# Side-chain substitutions in a minibinder against a DUF6455 protein

The target is a DUF6455 domain-containing protein from Rhodobacterales.

Target sequence: MKDMAAEAEGLGNIFRHLWLLRAVSEAAGVDLDAAVKAGRLSGLDYARMVTSCRSAGCSKSCALWLSARRDDAPAVPEFCPSAGVFKRLMPGP

Starting binder sequence: SPELERLIRRTVRRKGLDELMSPENAILFRVFENFMGTLAEELRRKMGAAGSSEEEFQRALRGMVEQAVVGFAEFVRAEARRRAR

This is the structural model for those sequences.
């Protein structure tokens, strides 16, 4: 009973993390959908980014980081468990 | 799993949310299906450890998928509004 209720609550959190992840991608100048189309990211790896975001428990820090931005140069929060993926996908050099 | 994919797609159609399966949403829909697979495995493991029957698991899984489809639809609509700005 408790485990099923906790799983139901986890579903809502999953979409919050998908939101956060896509907001971070925008800040990094990365289009995750385009990366998948180009074969630079698999759909499974994309889903793993979401579950890693959920597991890391950094949603408050991430939201604060996003709210503090002022249309600065592309950047990735250093605490993000997917920071390496974003850095790989960012335009350039 | 093919069985989970069929349940998800049937649920989407039953709720009149067929646009979630349209070409413009295909990548996000595949991502959604993939992480639903992860959640379904977690649910089966936890319910199995608690001694739940297969029937109880399938009932819980259907409920989870129904909630998830609604949440995904809300996410897709919110994304579309954000992009239009």
């Amino acid at each position: 009973m408790k485990d099923m209720a906790a799983e139901a609550e986890g579903l809502g959190n999953i979409f919050r993390h998908l939101w956060l992840l896509r907001a971070v991608s925008e800040a990094a100048g990365v289009d995750l959908d385009a990366a998948v189309k180009a074969g630079r990211l698999s759909g499974l790896d994309y889903a793993r980014m979401v579950t890693s975001c959920r597991s890391a428990g950094c949603s408050k820090s991430c939201a604060l980081w996003l709210s503090a931005r002022r249309d600065d140069a592309p950047a990735v929060p250093e605490f993000c468990p997917s920071a390496g993926v974003f850095k790989r996908l960012m335009p350039g050099p | 799993s093919p069985e989970l994919e069929r349940l998800i797609r049937r649920t989407v159609r039953r709720k009149g949310l067929d646009e979630l399966m349209s070409p413009e949403n295909a990548i996000l829909f595949r991502v959604f299906e993939n992480f639903m697979g992860t959640l379904a495995e977690e649910l089966r493991r936890k319910m199995g450890a608690a001694g739940s029957s297969e029937e109880e698991f399938q009932r819980a899984l259907r409920g989870m998928v129904e909630q998830a489809v609604v949440g995904f639809a809300e996410f897709v609509r919110a994304e579309a509004r954000r992009r239009a700005r």

All structures and outcomes here come from comparing computed predictions of the complex, not from measurement.

## 1. Val31 to Ile

Val31, in the binder's third helix, packs against the target's Tyr46 and Ala47. With Ile in its place, the binder is predicted to bind less readily, and the starting design remains the incumbent. The mutant cannot be placed reliably on the target; the site may lack room for an extra methylene group.

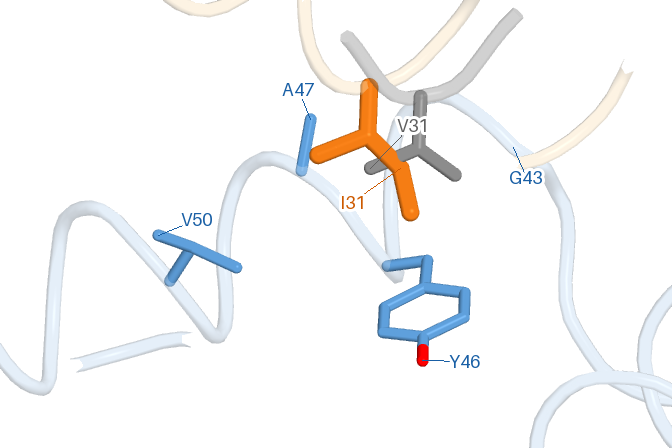
Val31 to Ile, with the old side chain in gray, the new one in orange, and target residues Gly43, Tyr46, Ala47 and Val50 in blue. The close-ups each come from a single predicted structure, whose polar contacts are dashed; the text follows the consensus of the predictions, so the two can differ.

## 2. Phe75 to Asp

Phe75, in the binder's fourth helix, lies against the target's Leu18, Trp19 and Arg22. Asp in this part of the binding region is predicted to disfavor binding. No dependable pose emerges, but a small carboxylate probably cannot replace the ring's broad nonpolar surface, even with an arginine nearby.

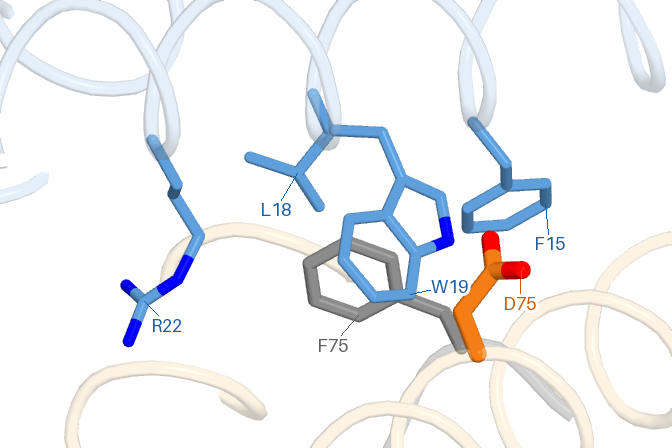
Phe75 to Asp, laid onto the earlier design's pose, with target residues Phe15, Leu18, Trp19 and Arg22.

## 3. Leu28 to Thr

The binder's Leu28 rests on the target's Arg22 from the third helix. Once Thr is substituted, binding is expected to decrease relative to the incumbent. The mutant's contacts are uncertain. Leucine plausibly covers the aliphatic stem of the arginine better than the shorter, more polar threonine can.

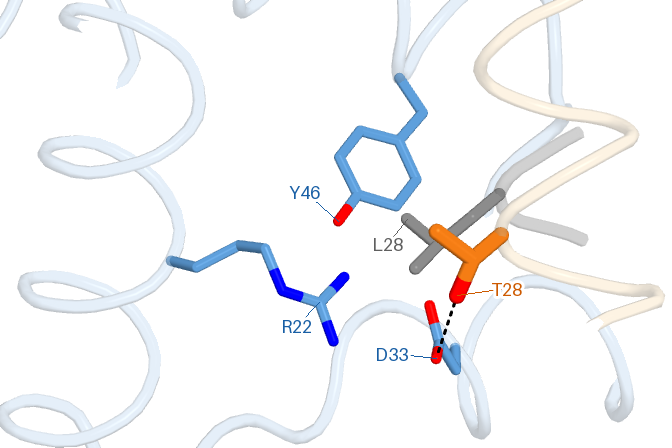
Leu28 to Thr, with target residues Arg22, Asp33 and Tyr46.

## 4. Met64 to Gln

Met64, in the binder's fourth helix, touches the target's Leu11. Carrying Gln, the binder is predicted to bind more readily, and this mutant becomes the incumbent.

Gln64 keeps that contact and also reaches the target's Ala8, while the binder's Arg82 loses its packing on the target's Trp19. Glutamine may suit a partly exposed site, where its methylenes can pack while its amide stays in water.

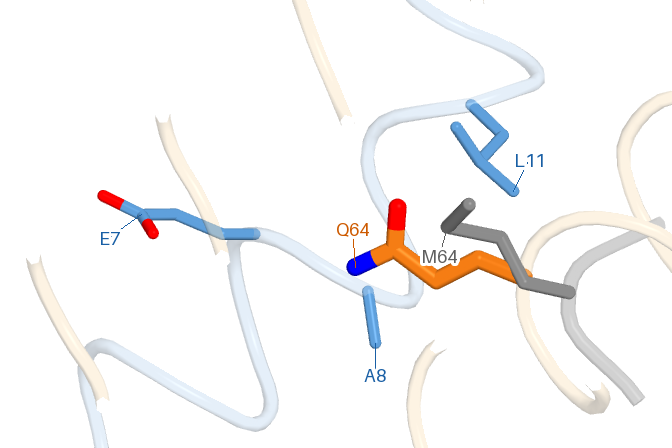
Met64 to Gln, with target residues Glu7, Ala8 and Leu11.

## 5. Phe32 to Thr

Phe32, in the binder's third helix, meets the target's Phe15. Thr at this position is predicted to disfavor binding strongly. The binder's placement becomes uncertain, and the likely cause is the loss of packing between two aromatic rings.

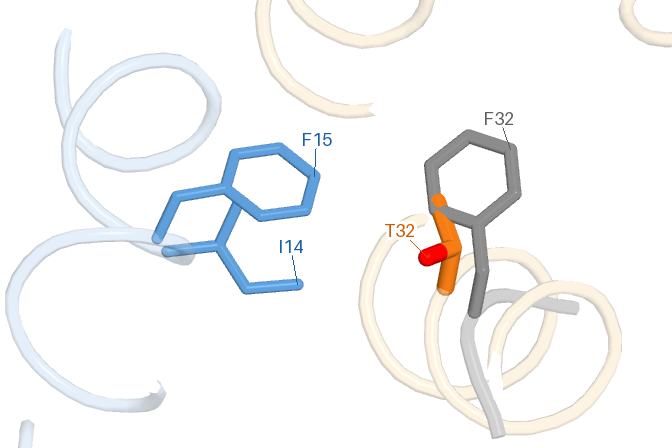
Phe32 to Thr, with target residues Ile14 and Phe15.

## 6. Phe35 to Leu

One turn along the same helix, the binder's Phe35 contacts the target's Ile14 and Phe15. Once Leu takes its place, binding is expected to increase, and the mutation is carried forward with Gln64.

Leu35 stays on the target's Ile14 but exchanges Phe15 for Ala47 and Val50. Elsewhere, the binder's Glu79 picks up packing on the target's Trp19. A branched aliphatic side chain appears to fit among these nonpolar residues better than a flat ring does.

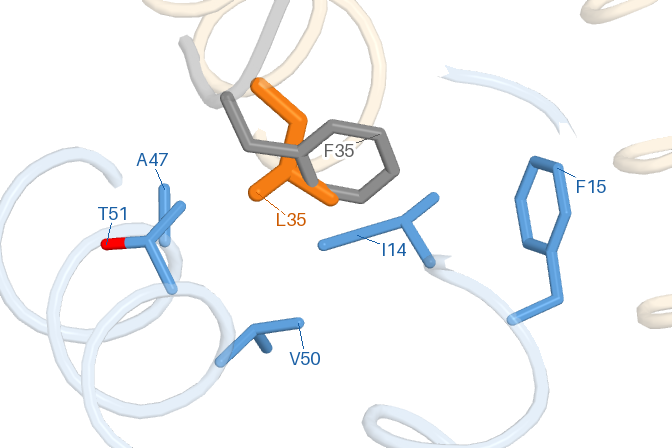
Phe35 to Leu, with target residues Ile14, Phe15, Ala47, Val50 and Thr51.

## 7. Ala78 to Phe

Ala78, in the binder's fourth helix, sits against the target's Trp19. With Phe here, the binder is predicted to bind about as before, so the incumbent stands. Phe78 touches the same tryptophan and finds no other partner, which may be why the added bulk brings nothing.

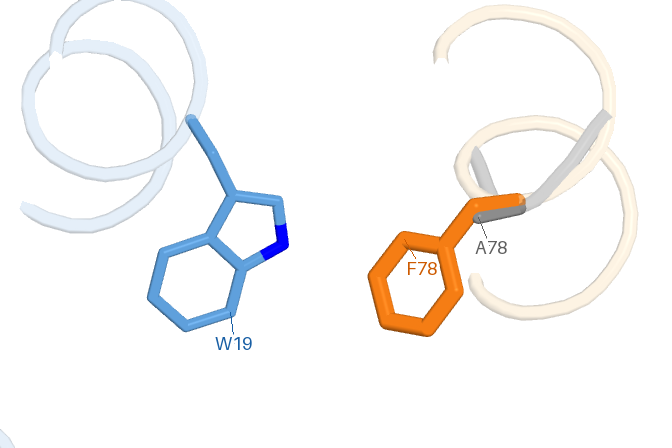
Ala78 to Phe, with target residue Trp19.

## 8. Ala78 to Gln

The same binder alanine, beside the target's Trp19, now changes to Gln. The mutation has an essentially neutral influence on predicted binding and is not kept. Gln78 both packs on the tryptophan and forms a hydrogen bond to it, but that bond may only replace one to water.

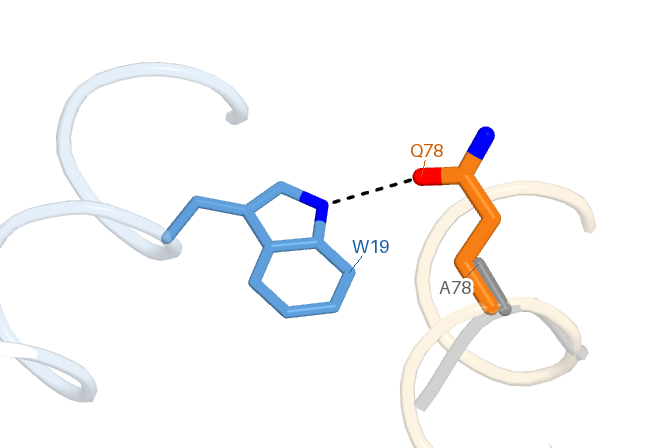
Ala78 to Gln, with target residue Trp19.

## 9. Phe72 to Asn

The binder's Phe72 contacts the target's Phe15 from the fourth helix. Once Asn is introduced, binding is expected to fall far below that of the incumbent. The modelled arrangement is too uncertain to describe. As at binder position 32, a small polar residue probably leaves the target's ring poorly covered.

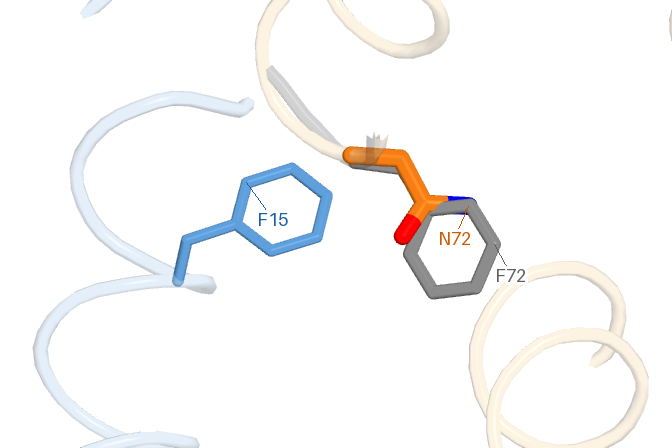
Phe72 to Asn, with target residue Phe15.

## 10. Phe32 to His

The binder's Phe32, which packs against the target's Phe15, changes to His. The binder is now predicted to bind much less readily. His32 only grazes the target's ring. Taken with the threonine mutant, this suggests that the site needs the size and hydrophobicity of phenylalanine, and that aromaticity alone is insufficient.

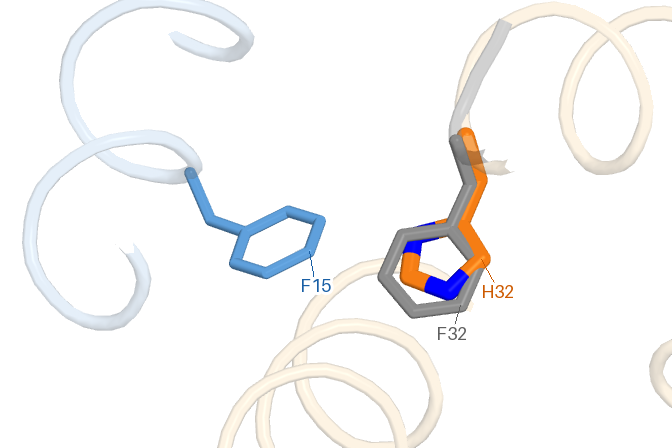
Phe32 to His, with target residue Phe15.

## 11. Thr38 to Leu

Thr38, in the binder's third helix, makes no consistent contact with the target. Leu at this position is predicted to favor binding strongly, and it joins Gln64 and Leu35 in the incumbent.

Leu38 packs against the target's Leu44, Ala47, Arg48 and Thr51, probably burying surface that threonine cannot reach. Its neighbors also adjust. The binder's Leu39 gains the target's Ile14, and the binder's Val31 loses the target's Ala47. The binder's Asn34 trades a hydrogen bond to the backbone of the target's Gly43 for packing on that residue.

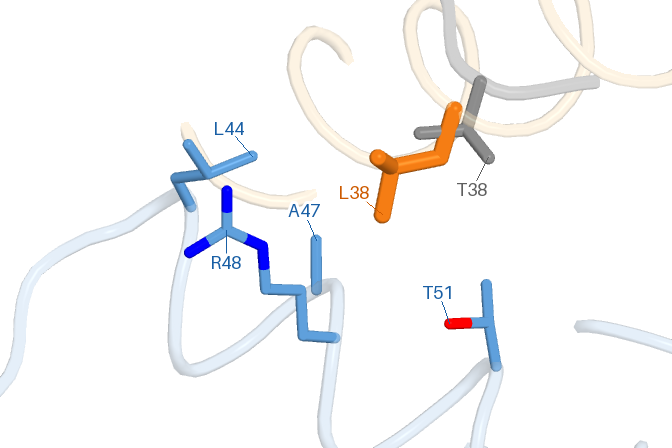
Thr38 to Leu, with target residues Leu44, Ala47, Arg48 and Thr51.

## 12. Arg82 to His

In the incumbent's fourth helix, Arg82 again touches the target's Trp19, forms a salt bridge with its Glu26 and lies near the like charge of its Arg22. Once His is substituted, binding is expected to stay about level, so Arg remains. His82 packs on that glutamate and hydrogen-bonds to it. Relief of repulsion may offset the lost salt bridge and tryptophan contact.

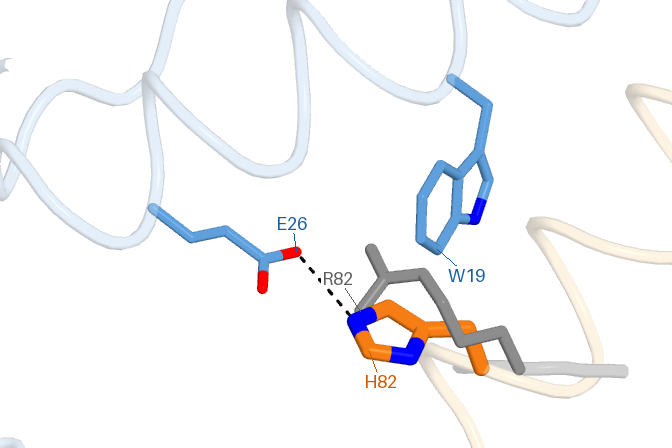
Arg82 to His, with target residues Trp19 and Glu26.

## 13. Leu43 to Asp

Leu43, in the binder's third helix, has no lasting contact with the target. With Asp there, the binder is predicted to bind much as before, and the incumbent is unchanged. Asp43 also finds no partner, which probably explains the tolerance, although the binder's Leu39 loses touch with the target's Leu11.

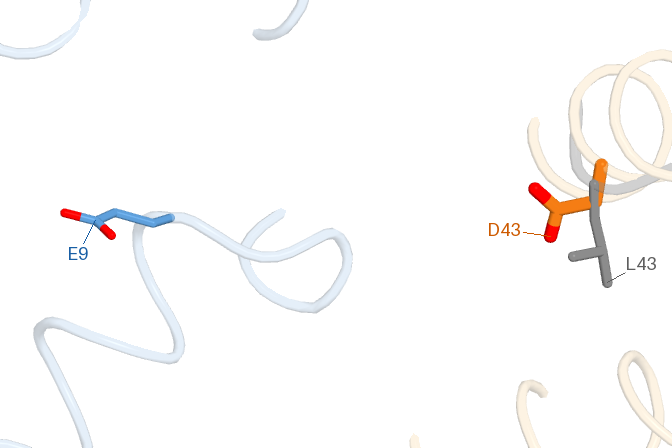
Leu43 to Asp, with target residue Glu9.

## 14. Leu35 to Glu

The binder's Leu35 lies among the target's Ile14, Ala47 and Val50. Glu within this part of the binding region is predicted to disfavor binding heavily.

Glu35 still touches the target's Ile14 and Val50 and forms a hydrogen bond to its Thr51. However, the binder's Asn34, Leu38 and Phe75 lose their packing on the target's Gly43, Thr51 and Arg22, respectively. The hydrogen bond probably cannot repay the cost of stripping water from a carboxylate in nonpolar surroundings.

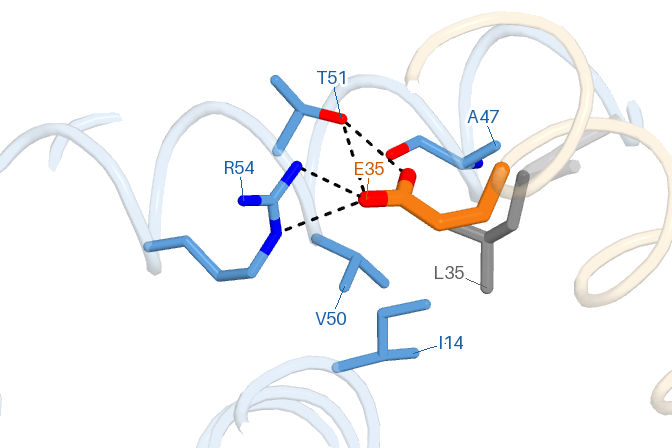
Leu35 to Glu, with target residues Ile14, Ala47, Val50, Thr51 and Arg54.

## 15. Asn34 to Glu

Asn34, in the binder's third helix, rests against the target's Gly43 and Leu44. Once Glu replaces it, binding is expected to stay roughly level with the incumbent, which is retained. Glu34 touches the same residues, presumably with its charge still exposed to water.

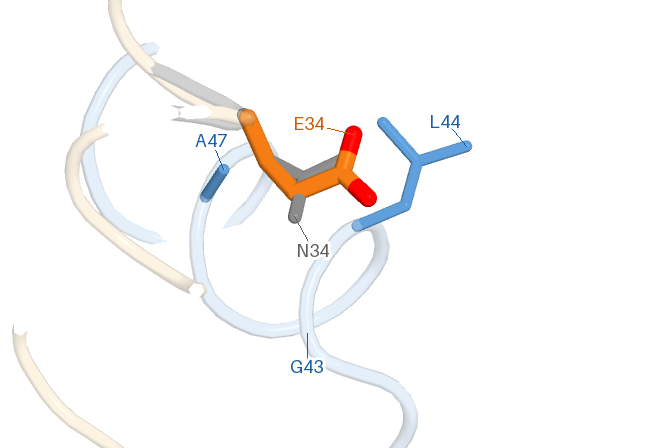
Asn34 to Glu, with target residues Gly43, Leu44 and Ala47.

## 16. Glu79 to Met

Glu79, in the binder's fourth helix, packs on the target's Trp19 and forms a salt bridge with its Arg22. Carrying Met, the binder is predicted to bind about as readily, and Glu stays. Met79 preserves the packing without the salt bridge, suggesting that the ion pair adds little or that nonpolar contact compensates for it.

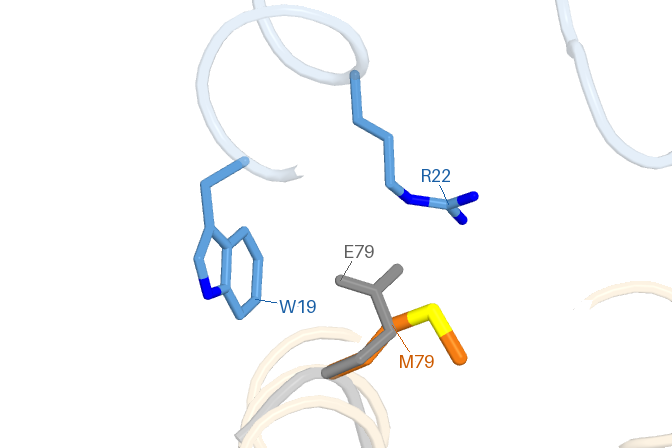
Glu79 to Met, with target residues Trp19 and Arg22.

## 17. Gly63 to Glu

Gly63, in the binder's fourth helix, has no regular partner on the target. Glu here has a broadly neutral influence on predicted binding and is not adopted. It too makes no steady contact, so the position appears to lie outside the interface.

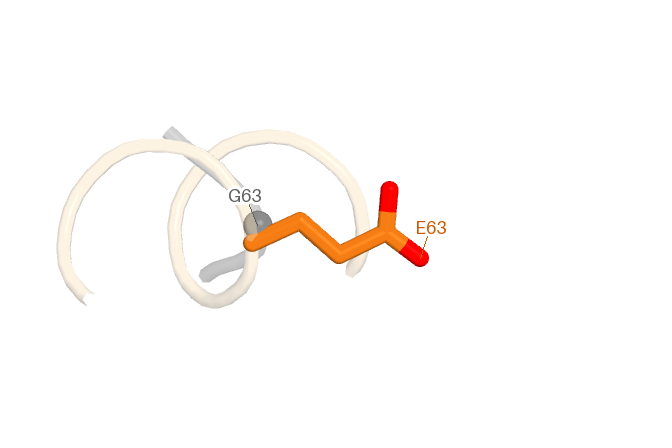
Gly63 to Glu, with no target residue close enough to be drawn.

## 18. Leu38 to Asn

The binder's Leu38 covers the target's Leu44, Ala47, Arg48 and Thr51. Once Asn takes its place, binding is expected to decrease sharply relative to the incumbent.

Asn38 merely brushes the target's Thr51, and the binder's Asn34 reverts from packing on the target's Gly43 to hydrogen bonding with its backbone. Asparagine resembles leucine in shape, so the result points to nonpolar surface as the quality that both it and threonine lack.

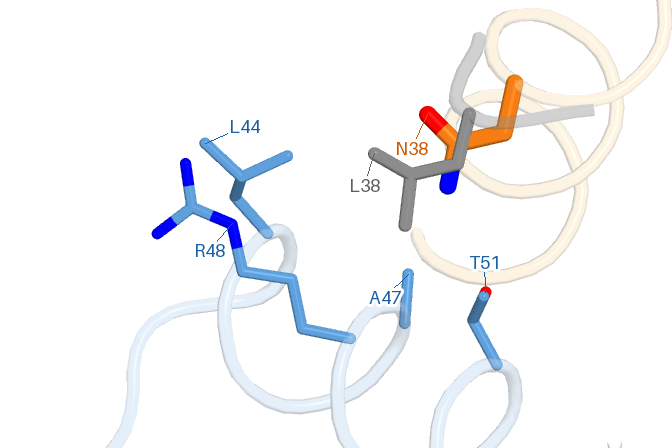
Leu38 to Asn, with target residues Leu44, Ala47, Arg48 and Thr51.

## The best design and what the target wants

The best design combines Met64 to Gln, Phe35 to Leu and Thr38 to Leu. It is predicted to bind far better than the starting design, and its interface is modelled with confidence.

Final binder sequence: SPELERLIRRTVRRKGLDELMSPENAILFRVFENLMGLLAEELRRKMGAAGSSEEEFQRALRGQVEQAVVGFAEFVRAEARRRAR

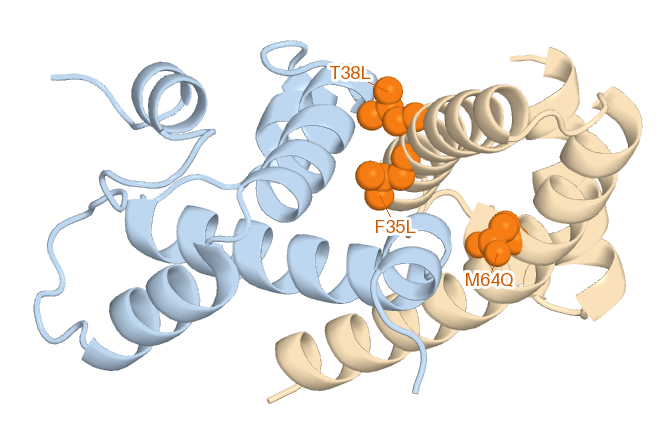
The whole final complex, with the target in pale blue, the binder in pale orange and the side chains that differ from the start as orange spheres.

The predictions favor a nonpolar face on the binder's third and fourth helices. Its aromatic part needs large hydrophobic rings: Phe32 and Phe72 against the target's Phe15, and Phe75 against the target's Phe15, Leu18, Trp19 and Arg22. Its aliphatic part does best with Leu35 against the target's Ile14, Ala47 and Val50, and with Leu38 along the target helix from Leu44 to Thr51. Elsewhere on the binder, Leu is preferred to Thr at position 28, Val to Ile at 31, and Gln to Met at 64.

Binder positions 34, 43, 63, 78, 79 and 82 accept the substitutions tried, with little change in predicted binding. The binder's Ile27 and Leu39 also pack on the target, and its Glu42 pairs with the target's Arg54, but no mutant tests their importance.

The predictions chiefly disfavor small or polar replacements for the binder's interface phenylalanines, a negative charge at position 35, and a short polar side chain at position 38.